A phenylalanine sits on a loop of the target, an HTH merR-type domain-containing protein, beside helices that mix hydrophobic and charged side chains. This surface is the site for a helical minibinder of 63 residues.

Target sequence: MSQNVPKKQACFPIRVVMEMTNLTARQIRYYEEQGLIKPKRNEGNQRMFSLEDVERFHLIRSYIEKGVNIAGIKAILATSESEETKRD

Starting binder sequence: SNAEAIEALIGRAREFPGPAAMRLYRRYLQVVLRQATTPRERREVREPARRLERLIDDWERAQ

Computed backbone of the complex, before any changes:
């Protein structure tokens, strides 16, 4: 059992993530709607993001720049999650 | 909280170092520091911010 989950800890509100990634709130909400990011909610029902989420935003942007569509990006991100779960 | 965010950055920097990564962690630290607007908030982030800066500096010197 892992005690260290700092990269998965949801401690960044959306306004901080916008500055970290240079994304607009609309872009962030769009990626959530597409299932690319699944933020947690705090007691005030505000989106809270982890460092892993921020890294995924950067990855999403890089694939968009390369011309990969959302379905392709989603498939790529799902493969990465499967490999993490397998614990290669 | 802002201090917890910096602690997450410290943990990430220990697990995933690198020259590009360390530049990114410095940028993220500045974003988090800008969110500390009250005197109490500024005090709370001072020590973890110094720790992250030292960790990054030490890593860079060892390269």
């Amino acid at each position: 059992m892992s005690q260290n989950v700092p990269k998965k800890q949801a401690c960044f509100p959306i306004r901080v993530v916008m500055e970290m990634t240079n994304l607009t709130a609309r872009q962030i909400r769009y990626y959530e709607e597409q299932g690319l990011i699944k933020p947690k909610r705090n007691e005030g029902n505000q989106r809270m993001f982890s460092l892993e989420d921020v890294e995924r935003f950067h990855l999403i942007r890089s694939y968009i720049e390369k011309g990969v569509n959302i379905a392709g990006i989603k498939a790529i991100l799902a493969t990465s999650e499967s490999e993490e779960t397998k614990r290669d | 909280s802002n201090a917890e965010a910096i602690e997450a950055l410290i943990g990430r920097a220990r697990e995933f170092p690198g020259p590009a990564a360390m530049r990114l962690y410095r940028r993220y630290l500045q974003v988090v520091l800008r969110q500390a607007t009250t005197p109490r908030e500024r005090r709370e982030v001072r020590e973890p911010a110094r720790r992250l800066e030292r960790l990054i500096d030490d890593w860079e010197r060892a390269q």

All structures here are computed, and every effect on binding is predicted from them rather than measured.

At the start, the binder's first helix lies against that phenylalanine, target F12, and against target K7, L51 and E55. Its second helix meets target R15, V16, E19 and M20 and reaches L51, V54 and H58. Each trial alters the best design so far, and mutations carry forward only if they improve on it.

## Trial 1: R12→E

Binder R12, in the first helix, forms a salt bridge with target E55 and rests against K7 and L51. R12→E reverses its charge. Engineered into the starting design, the mutation is predicted to loosen binding. The variant has no reliable placement on the target. Glutamate might suit K7, but trading attraction to E55 for repulsion probably costs more.

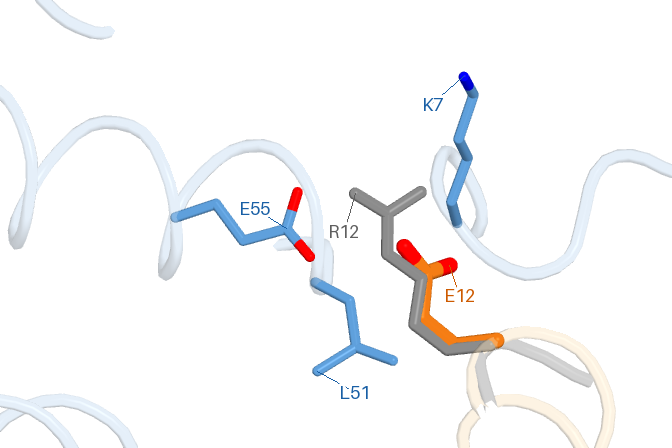
R12→E overlaid on the earlier pose, with the old side chain gray, the new one orange, and target K7, L51 and E55 blue. Only one of the repeated predictions is pictured each time, with dashes for its possible hydrogen bonds; the text counts only contacts that most of the models share.

## Trial 2: F16→Y

F16→Y adds a hydroxyl to a binder loop residue that only grazes target K7. Our model estimates that binding is about unchanged, so F16 stays. Tyrosine grazes K7 too, and the position seems too peripheral for the hydroxyl to matter.

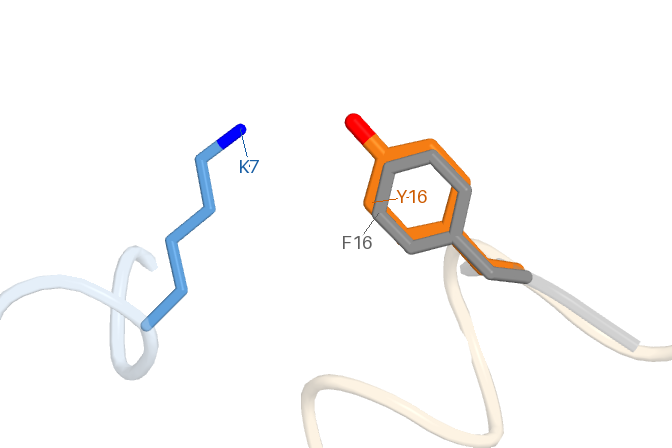
F16→Y beside target K7.

## Trial 3: V31→F and V32→Y

In the binder's second helix, V31 rests on target V16 and E19, while V32 brushes F12 and M20. Upon V31→F and V32→Y, the complex is predicted to form less readily. No dependable bound structure emerges. Neighboring aromatic rings may be too bulky here, though neither can be blamed alone.

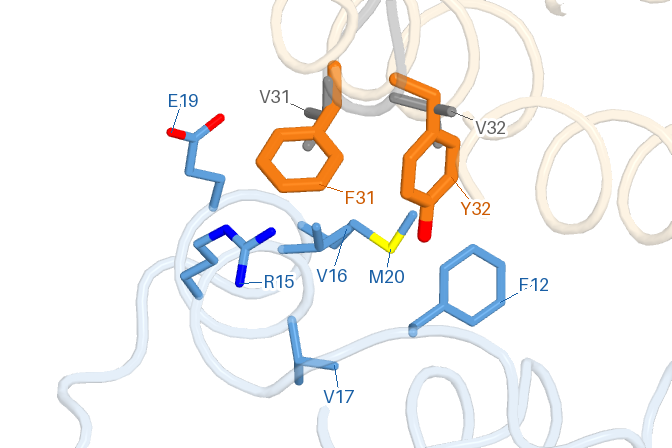
V31→F and V32→Y overlaid on the earlier pose, near target F12, V16, E19 and M20.

## Trial 4: V31→Y and V32→I

V31→Y puts a ring at the binder position facing target V16 and E19, and V32→I modestly enlarges the one near F12 and M20. Upon these mutations, the complex is expected to form less readily. Its geometry is uncertain. An aromatic residue at position 31 is common to this trial and the previous one, which makes it a suspect without isolating it.

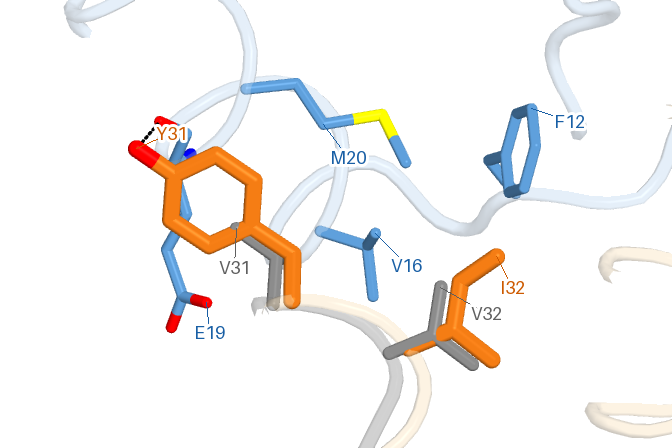
V31→Y and V32→I with target F12, V16, E19 and M20.

## Trial 5: A8→K

Binder A8, in the first helix, lightly touches target P6, C11 and L51. The A8→K mutant is predicted to bind less avidly than the best design so far. The model cannot place it with confidence. A long, charged side chain may be hard to accommodate among these largely nonpolar neighbors.

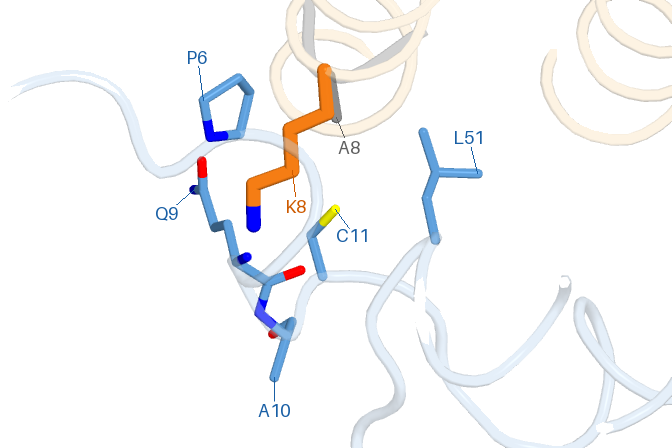
A8→K overlaid on the earlier pose, near target P6, Q9, A10, C11 and L51.

## Trial 6: R12→I

R12→I puts a hydrophobic side chain in place of the binder arginine that pairs with target E55 and lies along K7 and L51. As a result, predicted affinity falls. There is no trustworthy pose to inspect, but both replacements so far remove the salt bridge, suggesting that it outweighs any repulsion from K7.

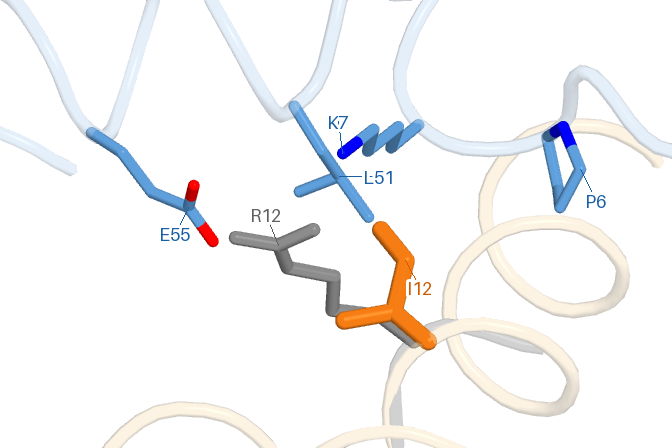
R12→I overlaid on the earlier pose, near target P6, K7, L51 and E55.

## Trial 7: V31→I

V31→I adds one carbon to the binder side chain resting on target V16 and E19. Engineered into the best design so far, still the starting sequence, the mutation greatly tightens predicted binding. Isoleucine keeps both contacts and also reaches target M20, probably burying more nonpolar surface while retaining a compact, branched shape. I31 is carried forward.

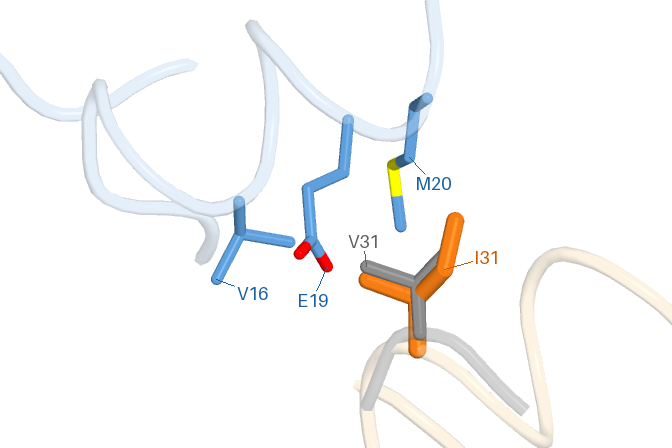
V31→I with target V16, E19 and M20.

## Trial 8: Y28→I and V32→F

Binder Y28, in the second helix, lies against target M20, L51 and V54 and hydrogen bonds to H58, while binder V32 skims F12 and M20. Our model estimates that Y28→I with V32→F sharply diminishes binding. It finds no convincing arrangement for the complex. Isoleucine lacks tyrosine's reach and hydroxyl, a plausible cause, but crowding at position 32 could contribute.

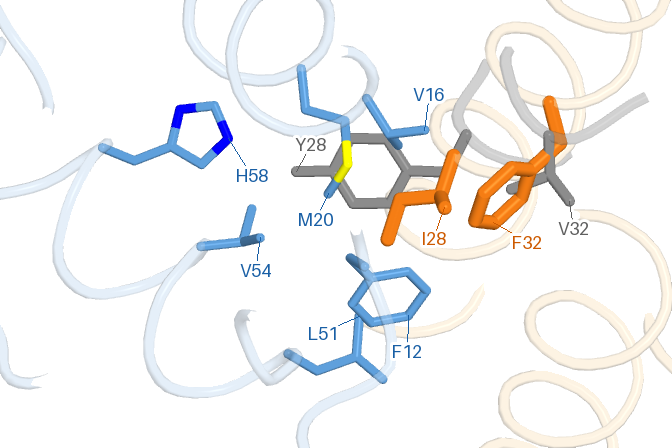
Y28→I and V32→F with target F12, V16, M20, L51, V54 and H58.

## Trial 9: A5→L and R12→V

Next come A5→L and R12→V in the binder's first helix, where A5 touches target F12 and R12 meets L51 and E55. The predicted call is much reduced binding. The new contacts are unresolved. Valine cannot form the salt bridge, in keeping with the other R12 results, and leucine's share of the loss is unknown.

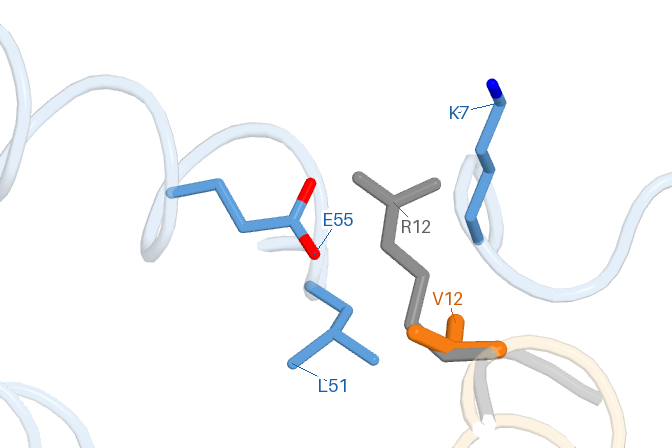
R12→V overlaid on the earlier pose, near target K7, L51 and E55.

## Trial 10: A5→L and I31→T

Here A5→L, facing target F12, is paired with I31→T, where the binder's isoleucine covers target V16, E19 and M20. Upon these mutations, the complex is predicted to form far less readily. No clear binding mode appears. The smaller, more polar threonine probably gives up hydrophobic contact, while leucine may crowd the target loop.

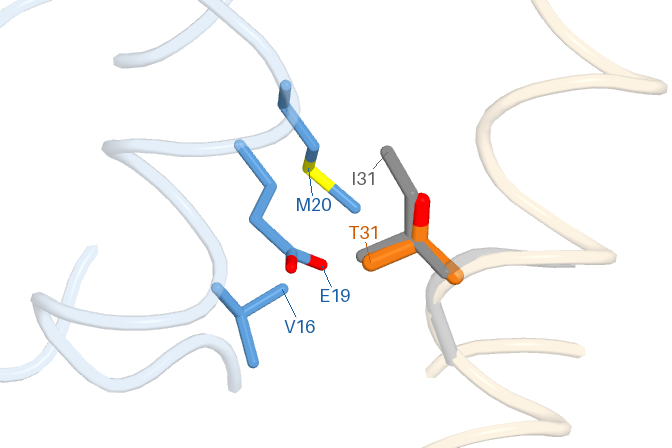
I31→T overlaid on the earlier pose, near target V16, E19 and M20.

## Trial 11: Y28→H

Y28→H changes only the binder tyrosine that spans target M20, L51 and V54 and bonds to H58. The mutant is expected to bind far less avidly than the best design so far. Its position on the target is uncertain. Histidine is shorter and more polar, so it likely cannot both cover the hydrophobic patch and reach H58.

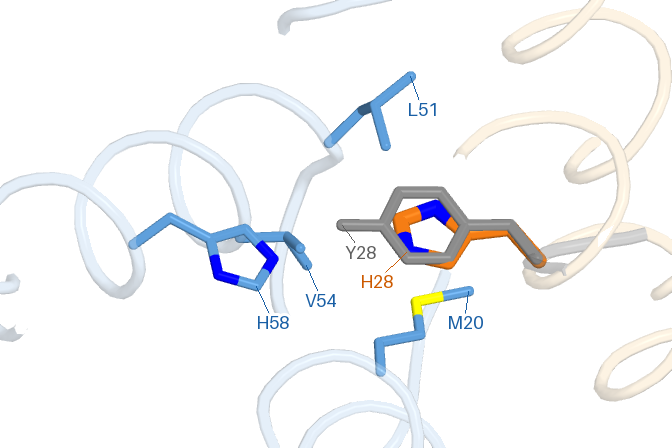
Y28→H overlaid on the earlier pose, near target M20, L51, V54 and H58.

## Trial 12: I31→R and Q35→I

Binder I31 contacts target V16, E19 and M20, and binder Q35, a helical turn along, also leans on V16. As a result of I31→R and Q35→I, much predicted affinity is lost. The model offers no firm pose. Arginine could in principle pair with E19, but charge may be costly beside V16 and M20, and losing glutamine's polar tip may also matter.

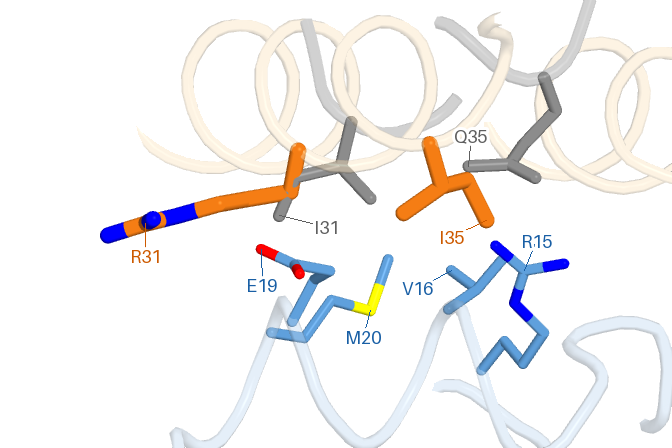
I31→R and Q35→I with target R15, V16, E19 and M20.

## Trial 13: I31→M

I31→M offers an unbranched hydrophobic chain where the binder meets target V16, E19 and M20. Engineered into the best design so far, the mutation markedly loosens predicted binding. No contacts can be assigned reliably. Hydrophobicity alone appears insufficient, perhaps because flexible methionine pays more to hold one shape than a branched side chain does.

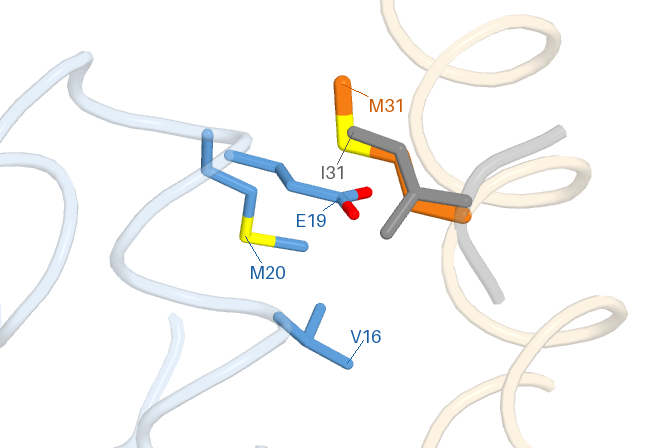
I31→M with target V16, E19 and M20.

## Trial 14: A8→M

A8→M lengthens a binder side chain that just reaches target C11 and L51. Our model estimates that it greatly diminishes binding. Methionine lies against target Q9, C11, F12 and L51, so the contacts alone do not explain the loss. Together with the lysine result, this suggests that a long side chain here disturbs how the first helix sits.

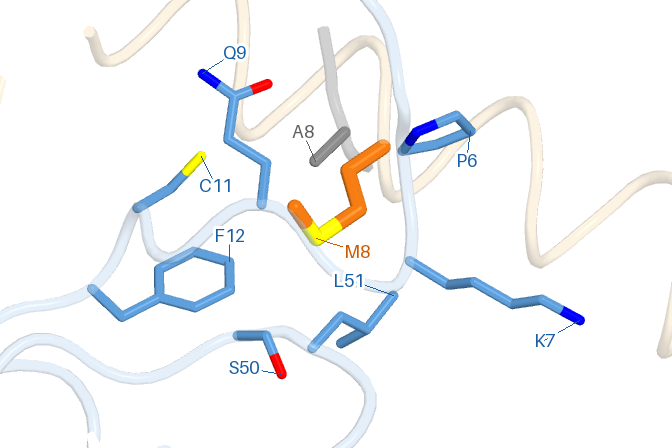
A8→M with target residues including Q9, C11, F12 and L51.

## Trial 15: Q35→H

Now consider Q35→H alone, at the binder glutamine resting on target V16. The predicted call is enhanced binding. Histidine keeps that contact, lies against target R15 and hydrogen bonds to E19, while binder L9 gains contact with target F12. A ring offering both a flat face and polar nitrogens seems to suit this partly charged patch. H35 is carried forward alongside I31.

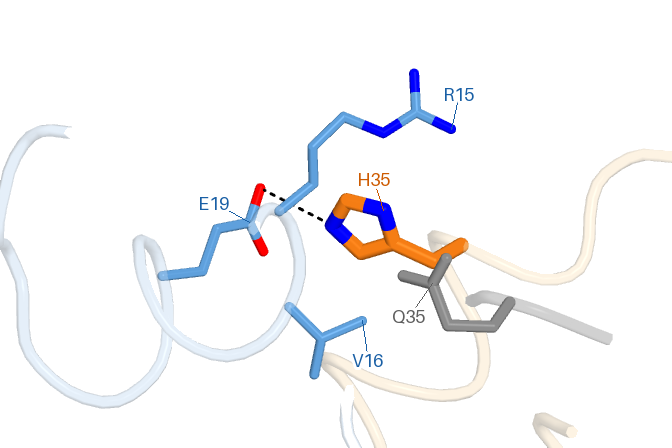
Q35→H with target R15, V16 and E19.

## Trial 16: N2→F and A5→G

Early in the binder's first helix, N2 has no lasting target contact and A5 touches target F12. Upon N2→F and A5→G, the complex is predicted to form more readily. Binder F2 settles on target P13 and V16, while G5 only skims C11 and F12.

Elsewhere, binder A8 now meets target L51, binder V32 meets target F12 as L9 loses it, and binder H35 hydrogen bonds to target R15. Phenylalanine may supply a hydrophobic anchor while glycine makes room, though their effects are not separated. Both are carried forward.

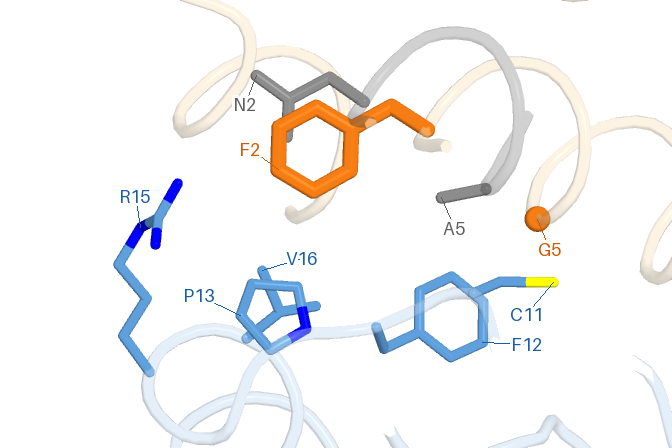
N2→F and A5→G with target C11, F12, P13, R15 and V16.

## Trial 17: G5→Y

G5→Y places a large ring where the binder's glycine skims target C11 and F12. The mutant is predicted to bind much less avidly than the best design so far. Tyrosine contacts target C11, F12 and P13 and hydrogen bonds to the C11 backbone. However, binder F2 loses target P13 and V16, and binder A8 loses L51. The ring appears to displace contacts worth more than its own.

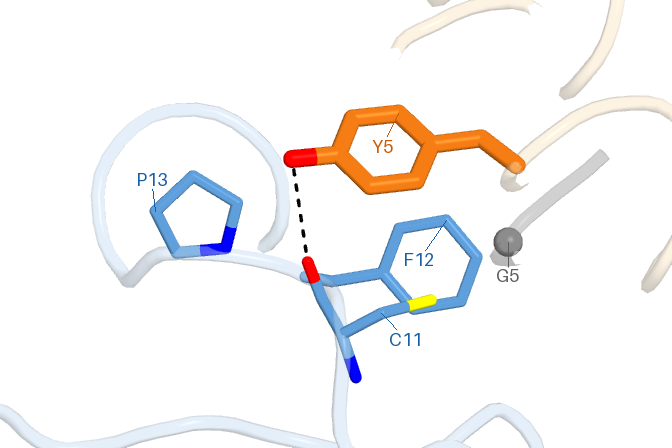
G5→Y with target C11, F12 and P13.

## Trial 18: I31→L

Binder I31 now rests on target E19 and M20, and I31→L moves its branch point without changing its size. As a result, predicted affinity is neither appreciably gained nor lost. Leucine makes the same contacts, suggesting that either branched shape fits. I31 stays.

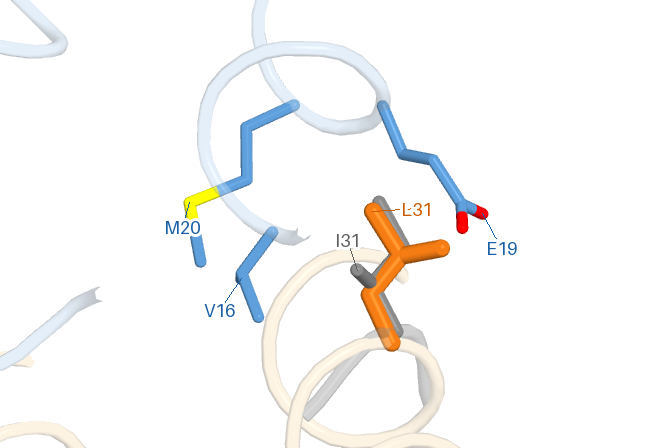
I31→L with target V16, E19 and M20.

## What this target wants

The best design overall comes from trial 16. It carries N2→F, A5→G, V31→I and Q35→H, has a confidently modelled interface, and is predicted to bind far better than the start.

Final binder sequence: SFAEGIEALIGRAREFPGPAAMRLYRRYLQIVLRHATTPRERREVREPARRLERLIDDWERAQ

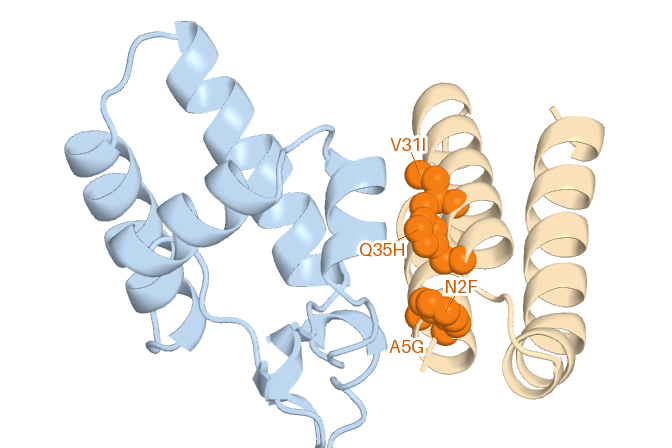
The final complex, with the target pale blue, the binder pale orange, and side chains that differ from the start as orange spheres.

On the binder's second helix, the predictions favor tyrosine at position 28, covering target M20, L51 and V54 and bonding to H58. At position 31 they favor isoleucine or leucine against target E19 and M20, and at position 35 a histidine between target R15 and E19. Binder V32 rests on target F12, binder R34 pairs with target E19, and binder R27 bonds to the backbone of target M20, although no trial isolates these contributions.

On the first helix, they favor arginine at position 12 for its salt bridge to target E55, and small residues at positions 5 and 8, with G5 accompanied by F2 against target P13 and V16. Binder A8 and L9 lie on target L51.

The predictions argue against bulk at binder positions 5 and 8, removing the positive charge at 12, and shortening the side chain at 28. At position 31, valine and methionine fall well short, and aromatic, polar or charged residues appear only in double mutants that fare worse. Added contacts seem to help only when the rest of the interface can stay seated.